Designing an antibody against an antibiotic biosynthesis monooxygenase

The starting design is an antibody Fv, a pair of heavy-chain and light-chain variable domains, set against a largely helical face of an antibiotic biosynthesis monooxygenase from Actinomycetes.

Target sequence: MISVLVGSSVAAENLEEVITVYEVLVAATLKEPGCVSYELLQLRDDRCELMLAERWLSQEHLDAHTRTDHFIEAMHKLETLEIAAPALIFNSAV

Starting design: VH: EVQLVESGGGLVQPGGSLRLSCAASGFTISGTFMNWVRQAPGKGLEWVGEIVNIDEVETTHYAESVKGRFTISRDDSKNSLYLQMNSLKTEDTAVYYCARMSIGVDPGLSDEENAAPWGQGTTVTVSS VL: DIVMTQTPLSLSVTPGQPASISCKSSQSFNARFADHFLNWVLQKPGQSPQRLIYEVSKRDSGVPDRFSGSGSGTDFTLKISRVEAEDVGVYYCMQLRKITTFGQGTKLEIK

Folding the sequences together gives this model.
């Protein structure tokens, strides 16, 4: 079981388009084998600061996810719309 | 010891068929990304295709140069990977390697669990 | 398909001197997993390929610390701080996104 956190920042004029891209991505990703949870979060005090919170059964499930058409298409669309930080990957401590 | 051993290479005429095998030991191929890679004489490495089975869902991908002619399969009970090659061309002449490829390493796992082994290769010669 | 372009294709190095190999991808990898898709593989003479570097910069088990990887976006580099005779072979960068592709290879020789 692994957890993944990806932070990103979005210019206000891009926020609506970014949310639309993530709606498609989240819906498709939740159907994938080994996706335990997949949710886009907004910072309470700044809606343009986002966090994608993911849980996967294994590294191989995450690897398969990054090869899907829906992931690749979403990343292509987001490349010019957001500034994403590198993913942080965690093993469960408890 | 984590190991992959290819077999089944040989000489075949253009238009012929050949089936390669890859026996894995020291790890279970189920749940891993298994690959075939080839190397033509004096040339670089060329990816042929991959197979993965995650939660009983089997997925394959192939290089465009072999799509429709080559089929990757596996037999989990024998811990083995296969490459069925049909409609062979002289351009398919190469050493064929099987390999476990994964994007990342989990430092909480053993070296054996994180291994990315390649086999010794088996030679396929397609000539008239 | 993502094309991986290596330079130089051949490199002749005096023992103890540094070496540097460049790999350029035809498309950028996404910022969040860019470090996950790029590996380096070494094929020593008469041997099968072996993974050398994973995730752009991380050395595989048993790889000496004179090897280092770096890069981001479309530009990646493998450096050997002090070349030794055992380092001879062909170095390939490879990307692992959906369709795996290799660079052309860089042959490292000792002068």
């Amino acid at each position: 079981m692994i957890s993944v956190l990806v932070g990103s920042s979005v210019a206000a004029e891009n926020l609506e388009e970014v949310i639309t891209v993530y709606e498609v991505l989240v819906a498709a990703t939740l159907k994938e084998p080994g996706c335990v949870s997949y949710e886009l979060l907004q910072l309470r005090d700044d809606r343009c600061e986002l966090m994608l919170a993911e849980r996967w059964l294994s590294q191989e499930h995450l690897d398969a996810h990054t090869r899907t058409d829906h992931f690749i298409e979403a990343m292509h669309k987001l490349e010019t719309l957001e500034i994403a930080a590198p993913a942080l990957i965690f093993n469960s401590a408890v | 010891e984590v190991q992959l051993v290819e077999s089944g290479g040989g000489l075949v005429q253009p238009g012929g068929s050949l089936r390669l095998s890859c026996a894995a030991s020291g790890f279970t191929i189920s749940g891993t990304f298994m690959n075939w890679v080839r190397q033509a004489p004096g040339k670089g490495l060329e990816w042929v295709g991959e197979i993965v089975n995650i939660d009983e869902v089997e997925t394959t991908h192939y290089a465009e140069s072999v799509k429709g002619r080559f089929t990757i399969s596996r037999d989990d009970s024998k811990n083995s990977l296969y490459l069925q090659m049909n409609s062979l061309k002289t351009e398919d002449t190469a050493v064929y390697y099987c390999a476990r490829m994964s994007i990342g390493v989990d430092p909480g796992l053993s070296d054996e669990e994180n291994a990315a082994p390649w086999g010794q290769g088996t030679t396929v010669t397609v000539s008239s | 398909d993502i094309v991986m372009t290596q330079t130089p294709l051949s490199l002749s190095v005096t023992p103890g001197q540094p070496a540097s190999i460049s790999c350029k991808s035809s498309q950028s990898f996404n910022a969040r997993f860019a470090d996950h898709f790029l590996n380096w593989v070494l094929q020593k003479p008469g041997q099968s390929p072996q993974r050398l570097i994973y995730e752009v910069s991380k050395r595989d088990s048993g790889v000496p610390d004179r090897f280092s990887g770096s890069g981001s976006g479309t530009d990646f580099t493998l450096k050997i701080s002090r070349v030794e005779a055992e380092d001879v072979g062909v170095y390939y960068c490879m990307q692992l996104r959906k369709i795996t592709t290799f660079g052309q290879g860089t042959k490292l020789e000792i002068k």

All structures and binding effects here are computed predictions, presumably reasonable but never measured. Residues are numbered sequentially along each chain, not by an antibody scheme.

The heavy chain meets a polar stretch of the target around Glu60, His61, Asp63 and Arg67. The light chain covers a greasier patch around target Phe71 and Met75 and forms salt bridges to target Asp69 and Glu82. Each mutant is made from, and compared with, the best version so far, called the working design.

1. Light-chain R32F is predicted to weaken binding. The arginine lies against target Val6 and Met75, hydrogen-bonds to Tyr22, pairs with Glu82 and bonds backbone to backbone with Ala87. The mutant cannot be placed reliably, so its contacts are unknown, but a rigid ring may fit poorly where a long, flexible side chain sat.

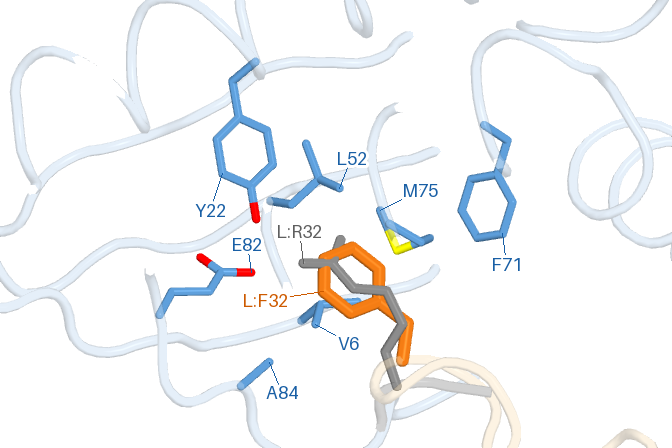
Light-chain R32F, with the old side chain in gray, the new in orange, and target residues including Val6, Tyr22, Met75 and Glu82 in blue. Throughout, dashed lines are the polar contacts of just the one model drawn; some don't hold up in repeat predictions, and the text doesn't count them.

2. Heavy-chain T28S leaves predicted binding essentially unchanged. Neither threonine nor serine keeps a lasting contact with the target from this spot in the first heavy-chain loop. The threonine stays.

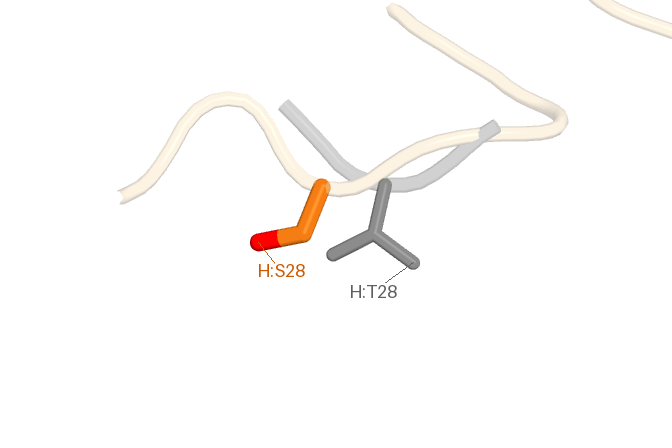
Heavy-chain T28S, with no target residue near enough to draw.

3. Light-chain N30S scores about level with the working design and is set aside. Asparagine rests against target Phe71 and Met75, while the smaller serine reaches only Met75. Touching Phe71 from here seems dispensable.

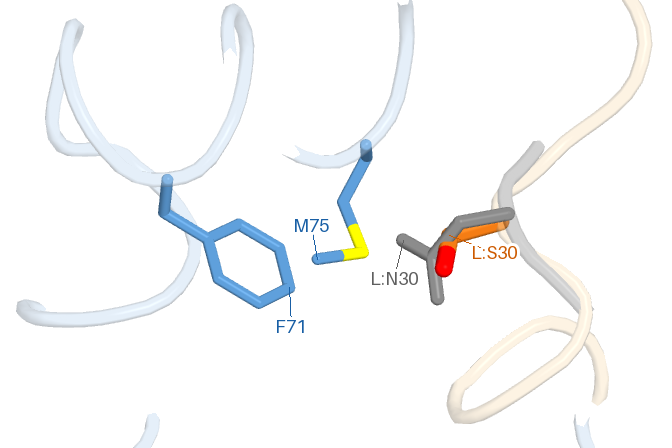
Light-chain N30S beside target Phe71 and Met75.

4. Heavy-chain E50D is expected to make little difference. Aspartate is one carbon shorter than glutamate but still forms the salt bridge to target Arg67, which probably explains the tie. Glutamate remains.

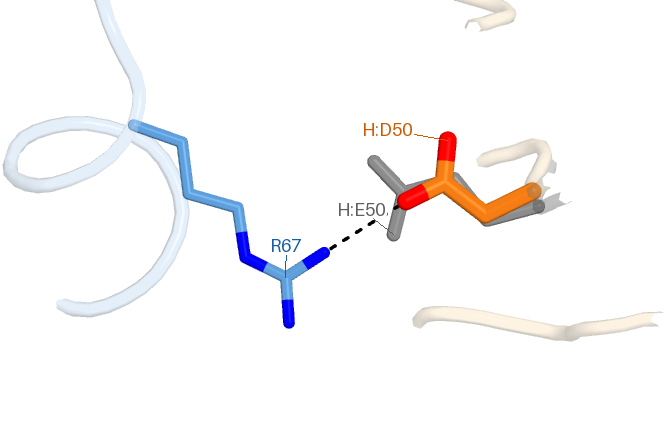
Heavy-chain E50D beside target Arg67.

5. Heavy-chain G104F is predicted to strengthen binding greatly. The glycine, in the third heavy-chain loop, only grazes target Asp63, whereas phenylalanine settles against Gln59, Leu62, Asp63 and Ile89. Covering the hydrophobic leucine and isoleucine is the likely benefit. Elsewhere, light-chain Ala31 meets target Ala84, and light-chain Leu96 loses its backbone hydrogen bond to target Arg67. This mutant becomes the working design.

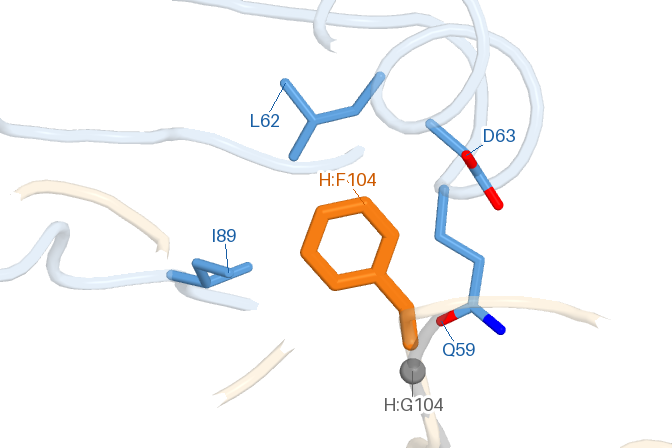
Heavy-chain G104F among target Gln59, Leu62, Asp63 and Ile89.

6. Heavy-chain E50Y with light-chain N30W and R32M leaves predicted binding about the same. The tyrosine leans on target Arg67 in place of a salt bridge, and the tryptophan adds contact with target Ile72. The methionine gives up the polar links to target Tyr22 and Glu82, but keeps the backbone bond to Ala87 and lies against Val6, Phe71 and Met75. Added packing may offset the lost polar bonds, though the three effects cannot be separated. None is kept.

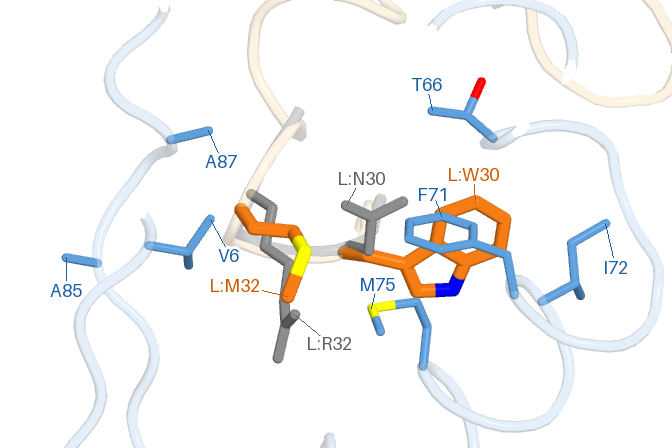
Light-chain R32M and N30W with target residues including Val6, Phe71, Ile72 and Met75.

7. Heavy-chain F33E scores far below the working design. The phenylalanine sits against target Asp63, Ala64 and Arg67. Glutamate loses the Ala64 contact and brings a negative charge close to Asp63, so repulsion probably compounds the loss of the ring.

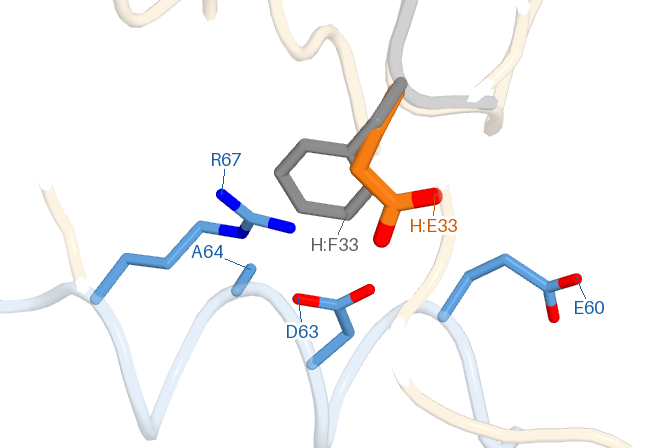
Heavy-chain F33E near target Glu60, Asp63, Ala64 and Arg67.

8. Heavy-chain F104L is expected to hurt binding. Leucine still touches target Gln59 and Leu62, but no longer Asp63 or Ile89. Being hydrophobic is apparently not enough here, since the broader ring spans more of the patch.

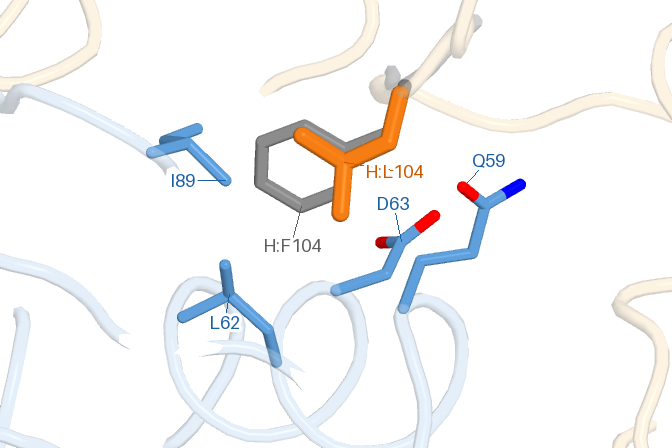
Heavy-chain F104L with target Gln59, Leu62, Asp63 and Ile89.

9. With light-chain A31K, predicted binding holds steady. Alanine sits against target Ala84, while lysine only brushes Ala84 and Pro86. Its flexible side chain can presumably turn toward solvent at little cost. The alanine is retained.

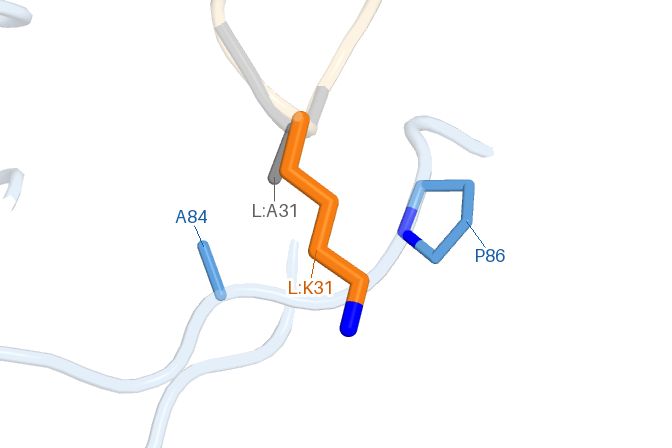
Light-chain A31K beside target Ala84 and Pro86.

10. With light-chain A31W, predicted binding is sharply reduced. Tryptophan trades the contact with target Ala84 for contacts with Ile72 and Met75. These look like suitable partners and do not explain the drop, though the bulky, rigid ring may be harder to accommodate than alanine or lysine.

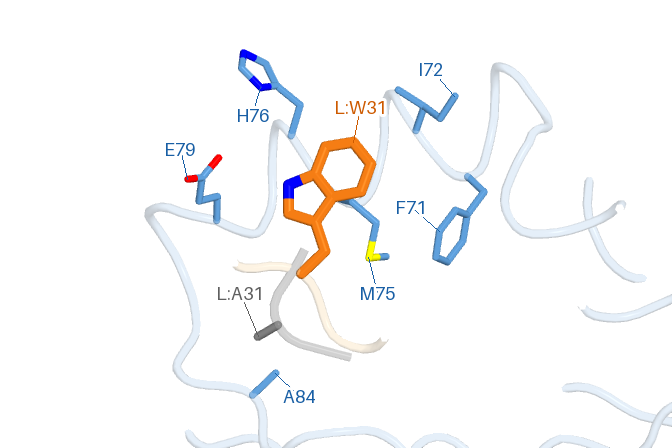
Light-chain A31W with target residues including Ile72, Met75 and Ala84.

11. Heavy-chain I103V scores on a par with the working design and is not adopted. Valine preserves the packing and backbone hydrogen bond with target Asp63 but lets go of Thr66. Heavy-chain Phe104 picks up that threonine and a backbone hydrogen bond to target Gln59, while heavy-chain Ser102 loses its bond to target Asp63. The small shifts seem to cancel.

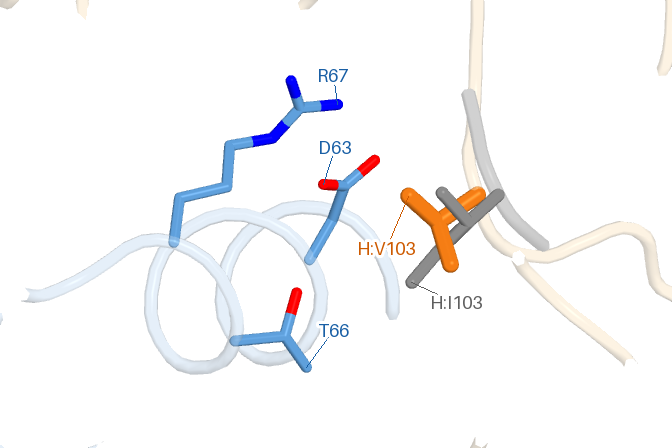
Heavy-chain I103V near target Asp63, Thr66 and Arg67.

12. Heavy-chain F104P is predicted to weaken binding severely. Proline touches target Gln59 and Asp63 but loses the hydrophobic pair, Leu62 and Ile89. Neighboring heavy-chain Ser102 and Ile103 also lose their hydrogen bonds to target Asp63, suggesting that proline's constrained backbone distorts this loop.

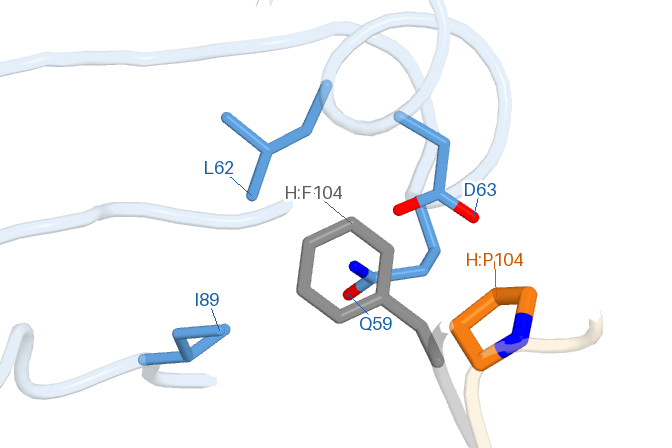
Heavy-chain F104P with target Gln59, Leu62, Asp63 and Ile89.

13. Heavy-chain D55S, S102D and D106L together score far below the working design. The new serine loses the hydrogen bond to target His61 and only skims Pro33. The new aspartate puts a like charge beside target Asp63, where there had been a hydrogen bond. The leucine exchanges a bond to target Asn91 for packing and a backbone bond with Gln59. Repulsion and lost hydrogen bonds are plausible causes, but no single replacement can be blamed.

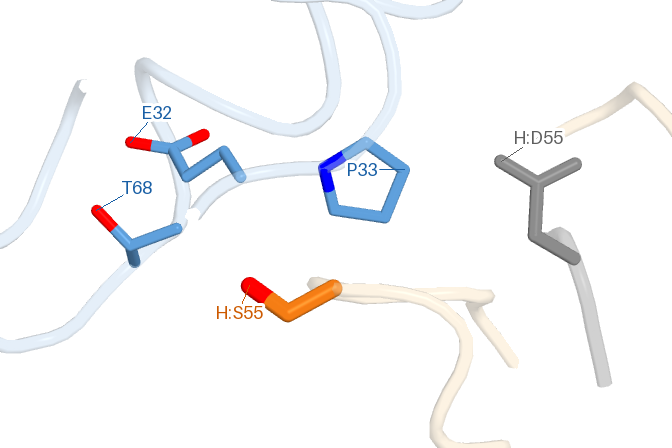
Heavy-chain D55S near target Glu32, Pro33 and Thr68, with the old binder laid onto the new pose.

14. Light-chain K98M reduces predicted binding. Methionine keeps the contact with target Ile72 and gains a backbone hydrogen bond to Arg67, but cannot form lysine's salt bridge with Asp69. Heavy-chain Ser102 and Ile103 also lose contacts, but the same losses are tolerated in mutant 6, so the missing charge pair is the likelier cause.

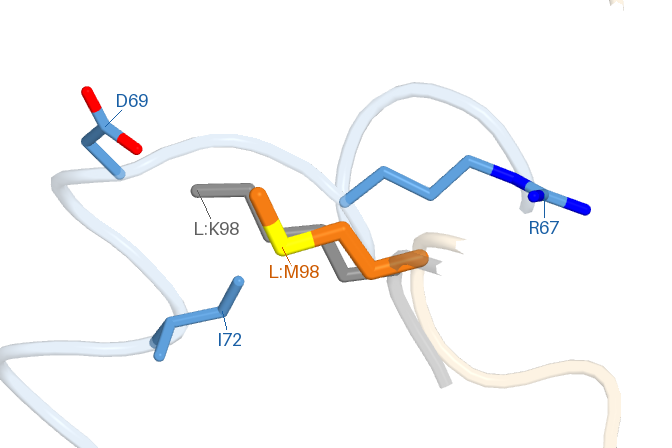
Light-chain K98M beside target Arg67, Asp69 and Ile72.

15. Light-chain N30P is expected to help binding. Proline stays against target Met75 and leaves Phe71, which light-chain Arg32 now touches. Serine has the same Met75 contact without any gain, so direct packing hardly explains the result. Proline may instead hold the first light-chain loop in a favorable shape. The replacement joins the working design.

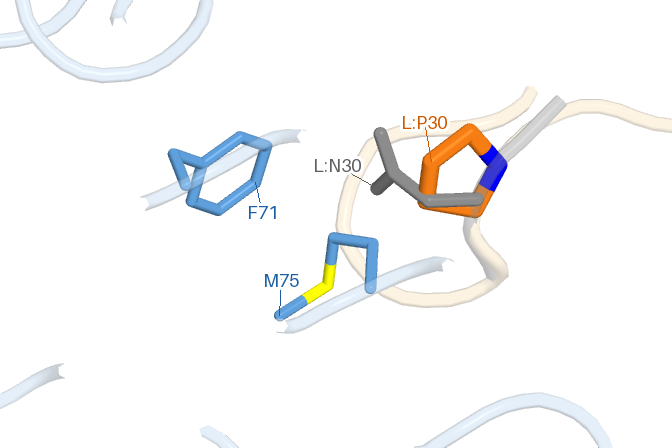
Light-chain N30P beside target Phe71 and Met75.

16. Heavy-chain I54L and D106N with light-chain R97G improve predicted binding. Leucine reaches target Glu60 and His61, where the working design's isoleucine touches only His61. Asparagine keeps the hydrogen bond to target Asn91 while shedding a negative charge. Glycine replaces an arginine that hardly reaches target Ile72 and Met75, and makes a backbone hydrogen bond to Arg67. Any of the three may contribute, and all are carried forward.

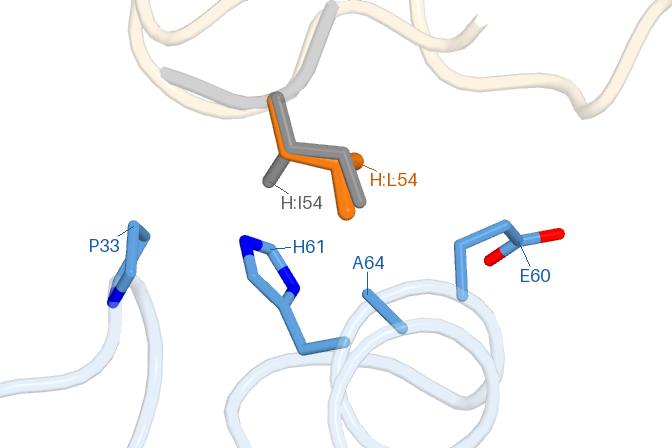
Heavy-chain I54L among target Pro33, Glu60, His61 and Ala64.

Mutant 16 is the best of the series, scoring far above the start with a confidently modelled interface. It carries heavy-chain I54L, G104F and D106N, and light-chain N30P and R97G.

Final design: VH: EVQLVESGGGLVQPGGSLRLSCAASGFTISGTFMNWVRQAPGKGLEWVGEIVNLDEVETTHYAESVKGRFTISRDDSKNSLYLQMNSLKTEDTAVYYCARMSIFVNPGLSDEENAAPWGQGTTVTVSS VL: DIVMTQTPLSLSVTPGQPASISCKSSQSFPARFADHFLNWVLQKPGQSPQRLIYEVSKRDSGVPDRFSGSGSGTDFTLKISRVEAEDVGVYYCMQLGKITTFGQGTKLEIK

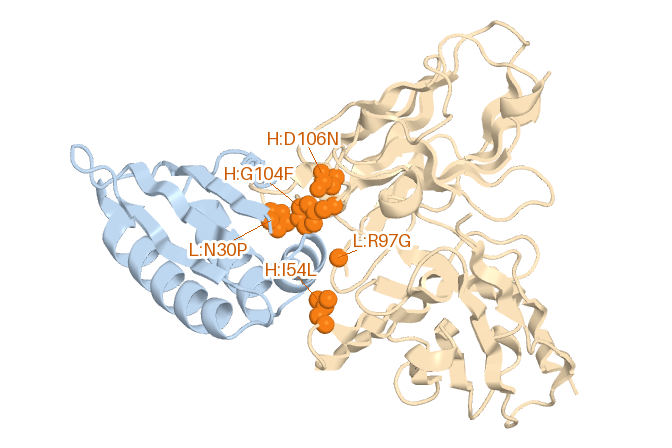
The whole final complex, with the target in pale blue, the binder in pale orange, and side chains that differ from the start as orange spheres.

What does this target want from a binder? The predictions favor aromatic packing around target Asp63. Heavy-chain Phe104 spans target Leu62 and Ile89 and outranks leucine, glycine and proline, while heavy-chain Phe33 lies against target Ala64 and Arg67. They also favor a positive charge at light-chain 98 facing target Asp69, a proline at light-chain 30, and a long, flexible side chain at light-chain 32 beside target Val6 and Met75. Heavy-chain Leu54 and Asn106 and light-chain Gly97 are favored as a set. Conservative replacements at heavy-chain 28, 50 and 103 matter little.

The same predictions argue against the bulky rings tried at light-chain 31 and 32, against proline at heavy-chain 104, and against acidic side chains close to target Asp63, which seems better met with packing and hydrogen-bond donors.